The starting design is an antibody Fv directed at a SnoaL-like domain-containing protein from Mycolicibacterium.

Target: MFSTASQSGFGETFLNRLSDDVTFTATGTSPVAGQYHGKTEYREKVLSRLHDHLATPMRPQLDQMIVDGDWAAVRFHTKGVKGTNGADASMQYCWVMRVAGDQIVEVIGYYDTAKMAGLFA

Starting design: VH: EVQLVESGGGLVQPGRSLKLSCLASGSTSNIHNMKWIRQAPGKGLEWVASIRSDNGNTYYADTVKGRFTISRDNARNTLYLQMTSLRSEDTALYYCAANTIDVYLPPKDFWGPGTVVTVSS VL: EIVLTQSPTTMAASPGEKVTLNCLASSSINYITWYQQKSGASPKLWIYGTSSLASGVPNRFSGSGSGTSYSLAISSMEAEDVATYYCLHNRKSKPYTFGAGTKLELK

In silico complex, binder last:
Amino acid sequence: MFSTASQSGFGETFLNRLSDDVTFTATGTSPVAGQYHGKTEYREKVLSRLHDHLATPMRPQLDQMIVDGDWAAVRFHTKGVKGTNGADASMQYCWVMRVAGDQIVEVIGYYDTAKMAGLFA
Amino acid sequence: EVQLVESGGGLVQPGRSLKLSCLASGSTSNIHNMKWIRQAPGKGLEWVASIRSDNGNTYYADTVKGRFTISRDNARNTLYLQMTSLRSEDTALYYCAANTIDVYLPPKDFWGPGTVVTVSS
Amino acid sequence: EIVLTQSPTTMAASPGEKVTLNCLASSSINYITWYQQKSGASPKLWIYGTSSLASGVPNRFSGSGSGTSYSLAISSMEAEDVATYYCLHNRKSKPYTFGAGTKLELK
Repeated sequence: MFSTASQSGFGETFLNRLSDDVTFTATGTSPVAGQYHGKTEYREKVLSRLHDHLATPMRPQLDQMIVDGDWAAVRFHTKGVKGTNGADASMQYCWVMRVAGDQIVEVIGYYDTAKMAGLFA
Repeated sequence: EVQLVESGGGLVQPGRSLKLSCLASGSTSNIHNMKWIRQAPGKGLEWVASIRSDNGNTYYADTVKGRFTISRDNARNTLYLQMTSLRSEDTALYYCAANTIDVYLPPKDFWGPGTVVTVSS
Repeated sequence: EIVLTQSPTTMAASPGEKVTLNCLASSSINYITWYQQKSGASPKLWIYGTSSLASGVPNRFSGSGSGTSYSLAISSMEAEDVATYYCLHNRKSKPYTFGAGTKLELK
């Protein structure tokens, strides 16, 4: 899973590998911070809201992947990310993920909460 | 890929009603919203109405507000436009269109071939 | 409500010529979207986020602008670029305002 992600584009591989029952935690105090249960809640409460505030897509680019058993710490970044309000939302990320079989079942996302808040301003 | 096919257009008299349908097929789970856009003969594009996938909220152009109702049947993957109190200026080719959530992927939108509505005595 | 004014209404260009199509907004906006529509076909997303090319759009196309003034440019006109081009602005609660379009023809 993780070596394939680095070769075929991290963003698309991530979306295709999400479990329907995934738990996604966006850390910090940004407008999207919280814990989301299931793919539908993640799509509706995080992705759909980000879509409303993005003039350009985030296009994640993988930087480093550290794997220990079923867990991975994945560093990636985005460039050229513009908000509909003109904000620069390009940032660096570190997501801690757990996989079960071929699917991502847990994500704990660390990101730049100040920049994320600016996207929603 | 999403395929959209409109139906229900035709010739109607002013003041009458008509209901348009748009069948969506293919990979529809990532759709952010669906919409109706019309084009009068030889004229430009005019947005008519939209419906969001995540919360069902609807939006209307001022020119149709109070006369047209957009709705969606998720079980049938079908978008509707109920048109009432039709006027000659509603004569147009009516497109069904959909756009996807583009947070991690380049934006895609999909258009049907359109269905013709002619309002004439 | 934002009104988008496209100019010129019609433009003709010879193969190889540089083309610039303009879109003027009635008040300041942060981005513009462009659609291409060939005769008899449905519109296609062409440029998003002011300057990003949609999938399959040739590199001879570019978008630029800020505030109230936006443009679509073709560095070297080709016959396949004959179409009507629409600028579009989407606000959260009223998704679409289209310009009237610029018809680009081959000279």

The prefixes H: and L: mark the binder's heavy and light chains, and unprefixed residues belong to the target. Numbering is sequential along each chain. All structures and binding outcomes are computational estimates, and none has been measured.

CDR-H3 sits in the middle of the interface, where H:Val103 and H:Tyr104 meet a largely hydrophobic surface that includes Leu47 and Met58. H:His32 of CDR-H1 and H:Arg52 and H:Asp54 of CDR-H2 make polar contacts with Ser48 or Asp52 on a helical face. In CDR-L1, L:Asn30 and L:Tyr31 rest against the loop carrying Thr84.

## Design 1: heavy position 103

After H:p.Val103Trp, predicted affinity for the target is greatly reduced. The valine lies among Leu47, Leu50, His51, Leu54 and Met58, and its backbone hydrogen-bonds to that of Met58. With tryptophan, no reliable binding arrangement emerges, suggesting that the indole is too bulky for this space.

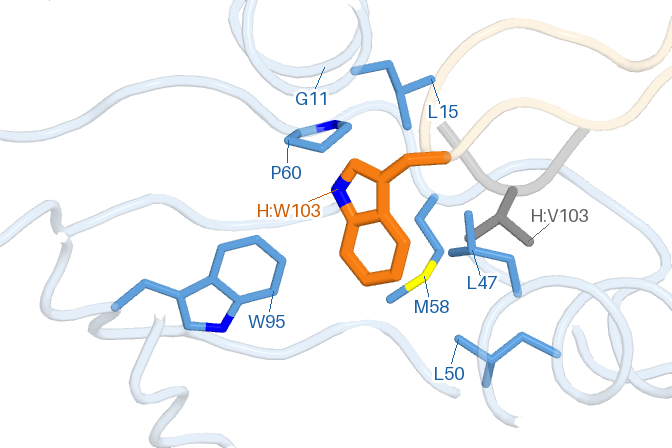
H:p.Val103Trp is overlaid on the earlier pose near Leu47, Leu50 and Met58, with the old side chain gray, the new one orange and target residues blue. The close-ups each come from a single predicted structure, whose polar contacts are dashed; only those that persist from model to model count as bonds in the text.

## Design 2: CDR-H1 and CDR-L1

With H:p.Asn33Ser and L:p.Asn30His, predicted binding is stronger than that of the starting design. Neither residue at H:33 touches the target consistently. L:His30 gives up the asparagine's contact and hydrogen bond with Thr84 and lies against Asn85 and Gly86, where a flat ring may fit well. Either mutation could be responsible, and both are carried forward.

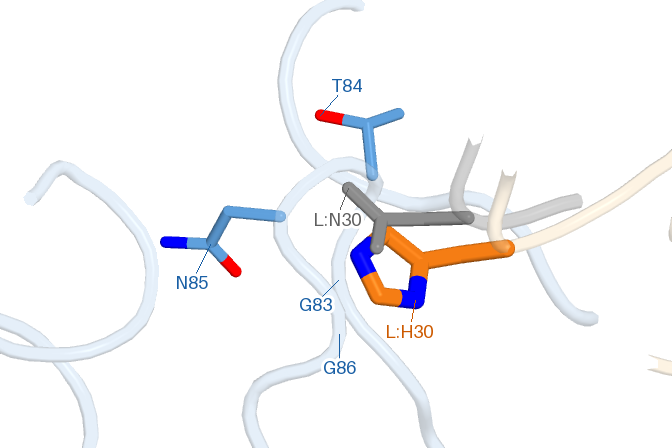
L:p.Asn30His is shown beside Thr84, Asn85 and Gly86.

## Design 3: CDR-H1, CDR-H3 and CDR-L1

Were the binder to take on H:p.His32Ser, H:p.Leu105Arg and L:p.His30Gln, the expected result would be a large loss of binding. H:Ser32 hydrogen-bonds to His51 but lacks the histidine's bond to Asp52. H:Arg105 forms a salt bridge with Glu12 and leaves Leu15, while L:Gln30 keeps the same neighbors. The new polar contacts may not repay the lost packing.

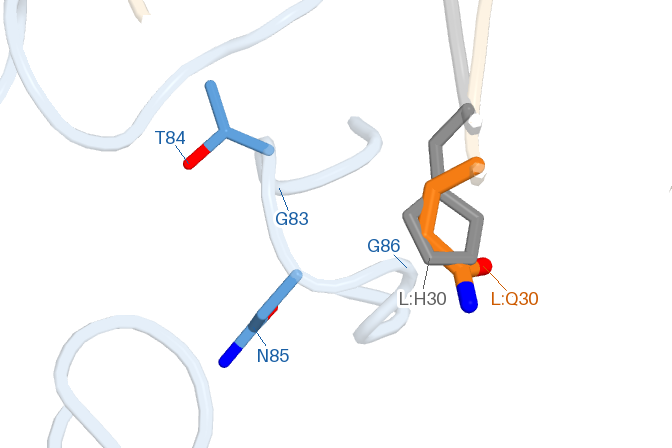
L:p.His30Gln is shown beside Thr84, Asn85 and Gly86.

## Design 4: heavy position 103

The binder bearing H:p.Val103Ile is predicted to engage the target less tightly than the best design so far. Isoleucine keeps Leu47, Leu50 and His51, reaches Leu54 and restores the backbone bond to Met58, which design 2 lacks. However, H:Asp102 loses its backbone bond to His51. The extra methyl group may nudge the loop unfavorably.

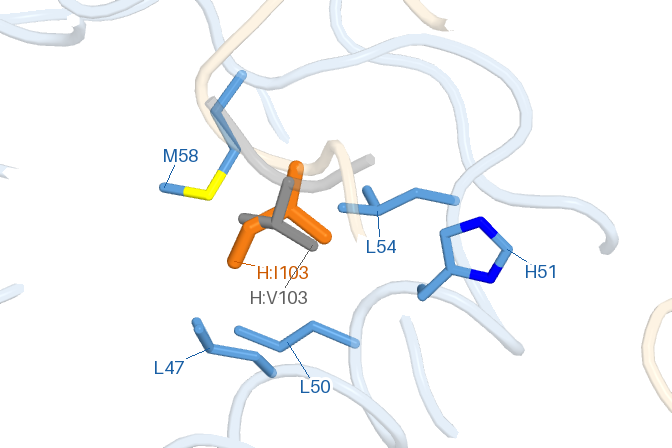
H:p.Val103Ile is shown among Leu47, Leu50, His51, Leu54 and Met58.

## Design 5: CDR-H3, CDR-L1 and CDR-L2

After H:p.Tyr104Glu, L:p.Tyr31Phe and L:p.Ser52Ile, modelled affinity falls sharply. H:Glu104 hydrogen-bonds to the backbone of Phe10 and Gly11, abandoning the tyrosine's contacts with Leu15, Leu47, Met58 and Trp95. L:Phe31 retains Ala55 and Thr84, and L:Ile52 gains Thr56. Replacing an aromatic ring with a charge in hydrophobic surroundings is the likeliest cost, though it is not isolated.

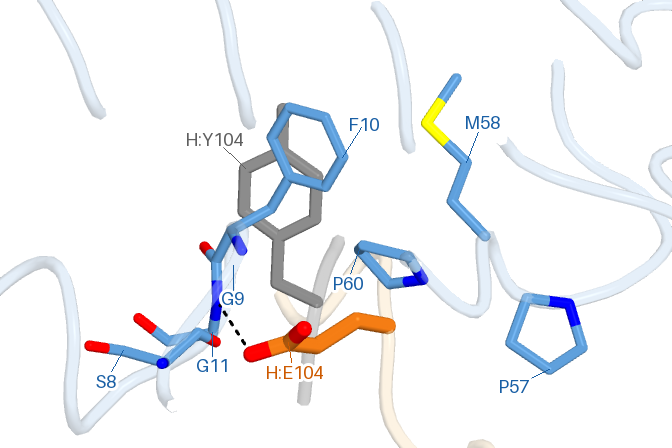
H:p.Tyr104Glu is shown near Phe10, Gly11, Met58 and Pro60.

## Design 6: CDR-H2 and CDR-H3

With H:p.Arg52Lys, H:p.Thr100Asp and H:p.Val103Ile, computed binding is stronger than for the best design so far. H:Lys52 keeps the salt bridge to Asp52 but not the hydrogen bond to Ser48. H:Asp100 bonds through its backbone to His51, which threonine only grazes, while H:Asp102 loses its bonds there. H:Ile103 adds contacts with Leu54 and Met58, and H:Asn30 now bonds to Arg43. Since isoleucine alone is unfavorable in design 4, the other mutations probably supply the gain. All three are carried forward.

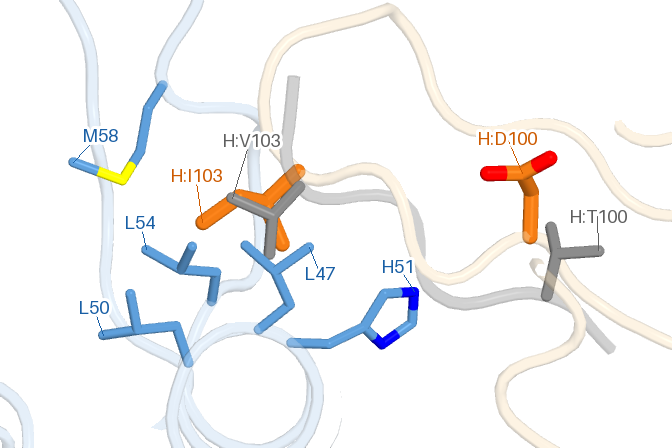
H:p.Val103Ile and H:p.Thr100Asp are shown with Leu47, His51, Leu54 and Met58.

## Design 7: CDR-H2 and CDR-L1

Adopting H:p.Lys52Gln, H:p.Asp54Arg and L:p.Tyr31Lys would be expected to weaken binding greatly. H:Gln52 reduces the salt bridge with Asp52 to a neutral hydrogen bond. H:Arg54 forms its own bridge to Asp52 and reaches Arg49, a like charge, while L:Lys31 keeps Ala55 but loses Thr84. Relocating the salt bridge appears insufficient to offset the other changes.

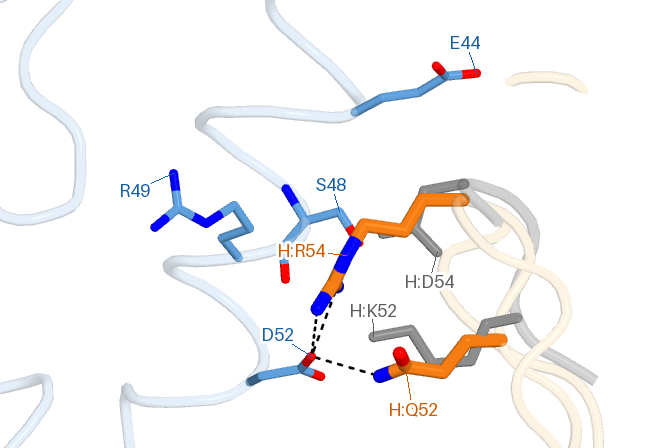
H:p.Asp54Arg and H:p.Lys52Gln are shown facing Glu44, Ser48, Arg49 and Asp52.

## Design 8: CDR-H1, CDR-H2 and CDR-L1

The binder bearing H:p.Ser29Pro, H:p.Asp54Asn and L:p.Tyr31Arg is predicted to hold the target far less tightly than the best design so far. Beforehand, H:Ser29 skims Arg43, H:Asp54 hydrogen-bonds to Ser48, and L:Tyr31 rests on Ala55 and Thr84. The variant cannot be placed with confidence, so no new contacts are available to identify the cause.

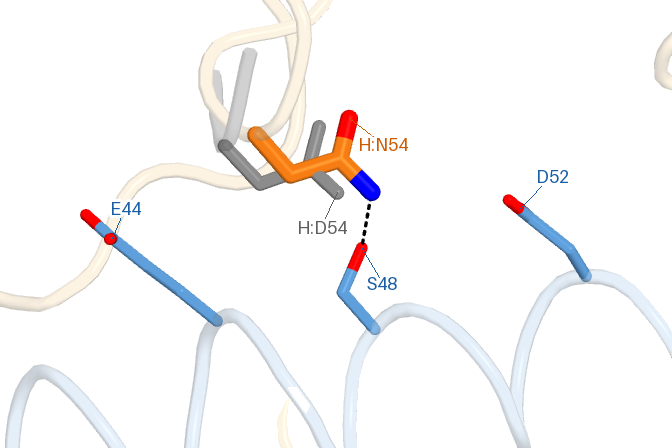
H:p.Asp54Asn is shown near Glu44, Ser48 and Asp52.

## Design 9: CDR-H2 and CDR-H3

After H:p.Lys52Asn and H:p.Asn99His, predicted affinity is much reduced. H:Asn52 offers Asp52 a hydrogen bond in place of a salt bridge, and H:His99 presses against His51, which the asparagine only brushes. Contacts around Arg43 also rearrange. As in design 7, losing the positive charge at H:52 may contribute.

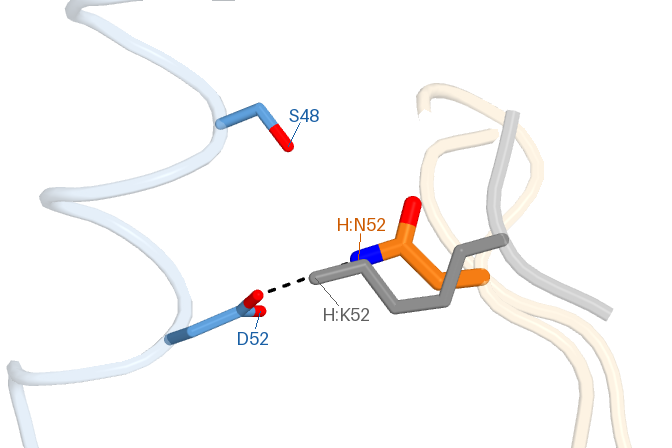
H:p.Lys52Asn is shown beside Ser48 and Asp52.

## Design 10: CDR-H3 and CDR-L1

With H:p.Tyr104Phe, H:p.Pro106Glu and L:p.Tyr31Ile, modelled binding is weaker than for the best design so far. Lacking a hydroxyl, H:Phe104 cannot hydrogen-bond to Tyr42, and it leaves Phe14, Leu47 and Trp95 for Phe10 and a backbone bond with Arg59. H:Glu106 gains a salt bridge to Arg59, and L:Ile31 preserves the existing contacts. The ring's displacement may outweigh the new ion pair.

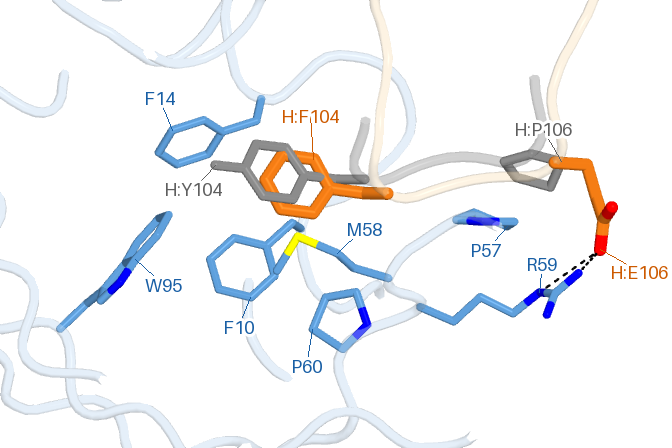
H:p.Tyr104Phe and H:p.Pro106Glu are shown with Phe10, Met58, Arg59 and Trp95.

## Design 11: CDR-H1 and CDR-H3

Were the binder to acquire H:p.Asn30Ser and H:p.Ile101Leu, a large loss of binding would be expected. The shorter H:Ser30 no longer bonds to Arg43. H:Leu101 touches Arg43, Leu47 and Ser48 just as isoleucine does. The missing bond or the altered branching could matter, but the contacts do not explain so large a drop.

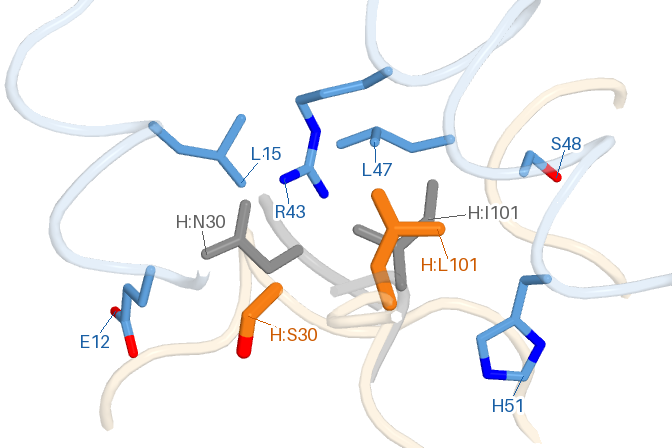
H:p.Ile101Leu and H:p.Asn30Ser are shown with Arg43, Leu47 and Ser48.

## Design 12: heavy position 103

The binder bearing H:p.Ile103Val is predicted to engage the target more tightly than the best design so far, and the mutation is carried forward. Valine gives up packing against Leu47 and Met58 but keeps Leu50, His51, Leu54 and the backbone bond to Met58. Together with design 4, this suggests that the smaller side chain fits better even though it touches less.

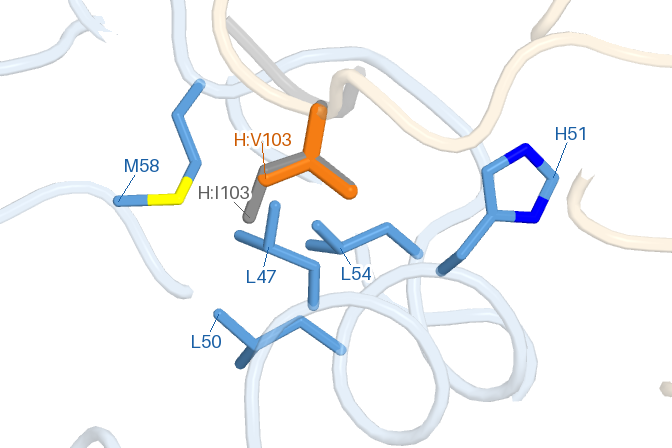
H:p.Ile103Val is shown among Leu47, Leu50, His51, Leu54 and Met58.

## Design 13: CDR-H1 and CDR-H3

After H:p.Ser29Phe and H:p.Tyr104Phe, computed affinity drops steeply. H:Phe29 spreads across Lys39, Thr40 and Arg43, where serine makes only glancing contact, and H:Asn30 loses its bond to Arg43. H:Phe104 retains Trp95 but loses Tyr42, Phe14 and Leu47. Both a bulky ring on a polar patch and the missing hydroxyl are plausible costs.

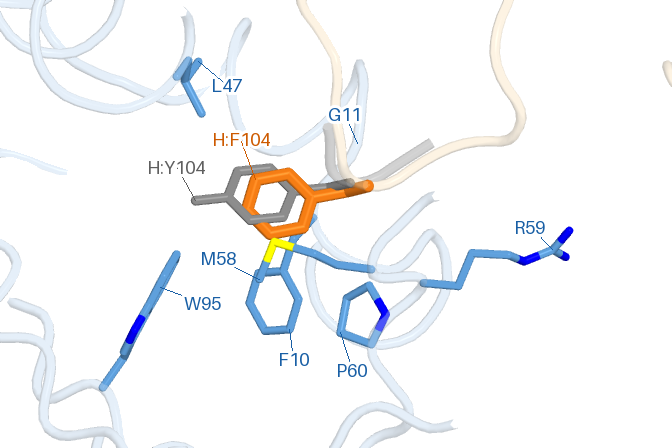
H:p.Tyr104Phe is shown with Phe10, Leu47, Met58 and Trp95.

## Design 14: CDR-H3, CDR-L1 and CDR-L3

With H:p.Tyr104Phe, L:p.His30Asn and L:p.Arg91Lys, predicted binding is far weaker than for the best design so far. H:Phe104 again moves toward Phe10, losing Tyr42, Phe14, Leu47 and Trp95. L:Asn30 shifts the hydrogen bond made by histidine from the backbone of Asn85 to that of Thr84, and L:91 has no lasting contact in either form. The ring's move is the most visible disturbance, though not necessarily the only cause.

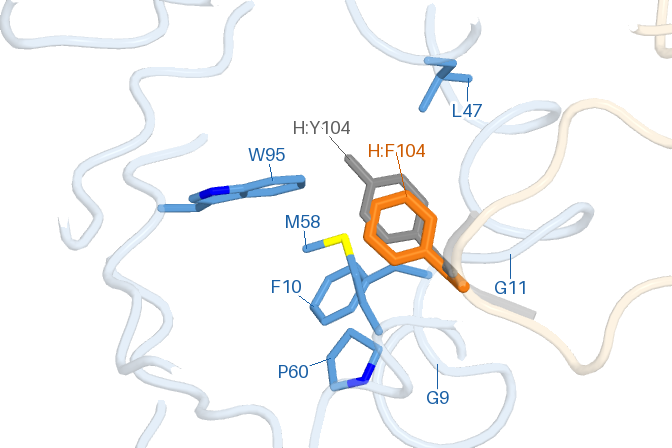
H:p.Tyr104Phe is shown with Phe10, Gly11, Met58 and Pro60.

## Design 15: heavy positions 100 and 104

Introducing H:p.Asp100Arg and H:p.Tyr104Phe would be expected to cost a great deal of binding. H:Arg100 loses the backbone bond to His51, although H:Asn99 and H:Asp102 now bond to that residue. H:Phe104 keeps Leu47, Met58 and Trp95 but loses Phe14 and Tyr42. Because the ring largely stays in place, the absent hydroxyl or the charge reversal may matter more than displacement.

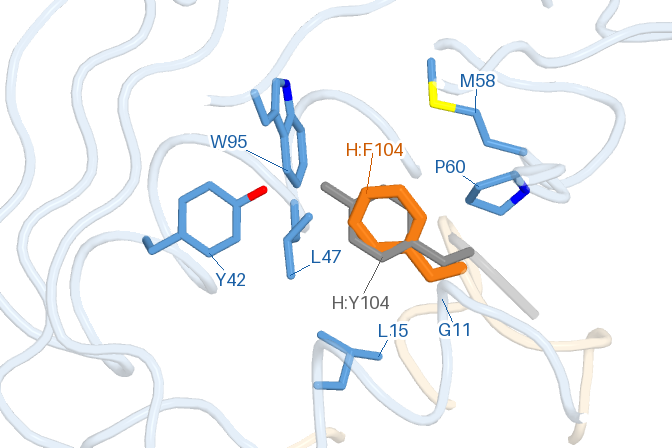
H:p.Tyr104Phe is shown with Leu15, Tyr42, Leu47 and Trp95.

## Design 16: light position 31

The binder bearing L:p.Tyr31Leu is predicted to bind less tightly than the best design so far. Tyrosine spans Ala55 and Thr84, on separate target loops, whereas leucine reaches only Ala55. That span probably helps, though phenylalanine and isoleucine preserve it in designs 5 and 10, which fare poorly with other mutations present.

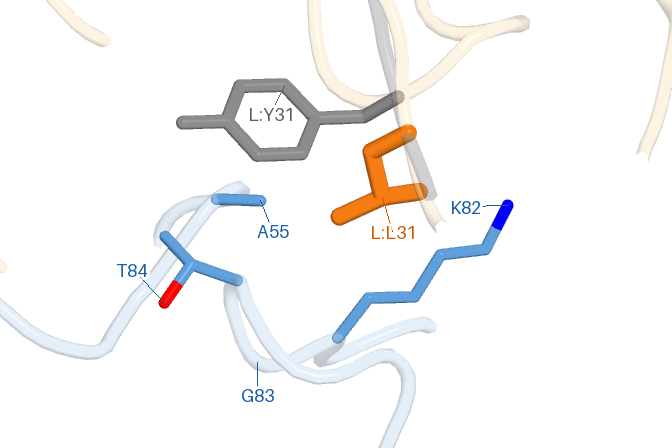
L:p.Tyr31Leu is shown between Ala55 and Thr84.

## Design 17: CDR-H1, CDR-H3 and CDR-L3

After H:p.Ser29Glu, H:p.Tyr104Phe and L:p.Ser93Ala, modelled affinity is greatly reduced. H:Glu29 lies against Arg43 without forming a salt bridge, and L:93 stays clear of the target. H:Phe104 touches only Phe10, Met58 and Pro60, losing Tyr42, Leu47 and Trp95 among others. This again points to the hydroxyl as a possible anchor.

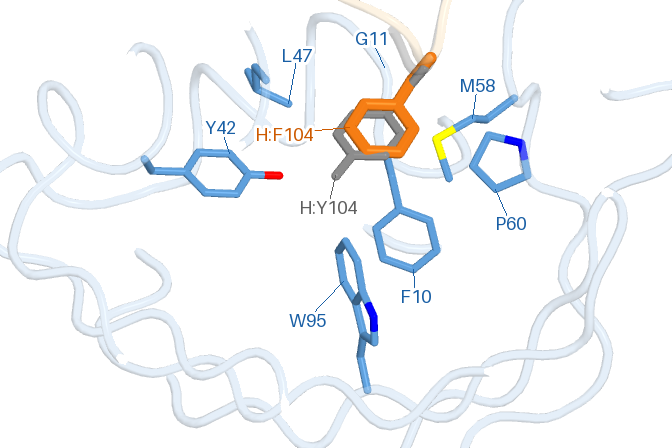
H:p.Tyr104Phe is shown with Phe10, Tyr42, Met58 and Pro60.

## Final design and target preferences

Design 12 is the best overall, with a confidently modelled interface and far stronger predicted binding than the starting design. It carries H:p.Asn33Ser, H:p.Arg52Lys, H:p.Thr100Asp and L:p.Asn30His.

Final design: VH: EVQLVESGGGLVQPGRSLKLSCLASGSTSNIHSMKWIRQAPGKGLEWVASIKSDNGNTYYADTVKGRFTISRDNARNTLYLQMTSLRSEDTALYYCAANDIDVYLPPKDFWGPGTVVTVSS VL: EIVLTQSPTTMAASPGEKVTLNCLASSSIHYITWYQQKSGASPKLWIYGTSSLASGVPNRFSGSGSGTSYSLAISSMEAEDVATYYCLHNRKSKPYTFGAGTKLELK

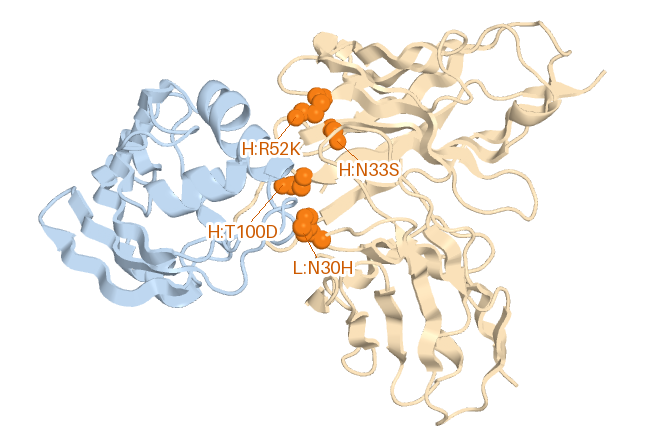
The whole final complex is shown with the target pale blue, the binder pale orange and the side chains that differ from the start as orange spheres.

The predictions favor a compact hydrophobic residue at H:103, against Leu50, His51 and Leu54, with valine ahead of isoleucine and tryptophan strongly disfavored. Beside it they favor tyrosine at H:104, its ring among Phe14, Leu47, Met58 and Trp95 and its hydroxyl on Tyr42. Every design replacing that tyrosine fares worse, although each also carries other mutations.

Along the helical face, the favored arrangement has H:Lys52 pairing with Asp52 and H:Asp100 bonding through its backbone to His51, two changes supported only as a pair. H:Asn30, H:His32, H:Asp54 and H:Ile101 complete this face, and no design that alters them improves. On the light chain, the predictions favor L:Tyr31 spanning Ala55 and Thr84 and, less certainly, L:His30 against Asn85 and Gly86.

They argue against enlarging H:103, removing the ring or hydroxyl at H:104, neutralizing H:52 and trading established packing for new salt bridges. On this target, added contacts alone do not ensure stronger predicted binding.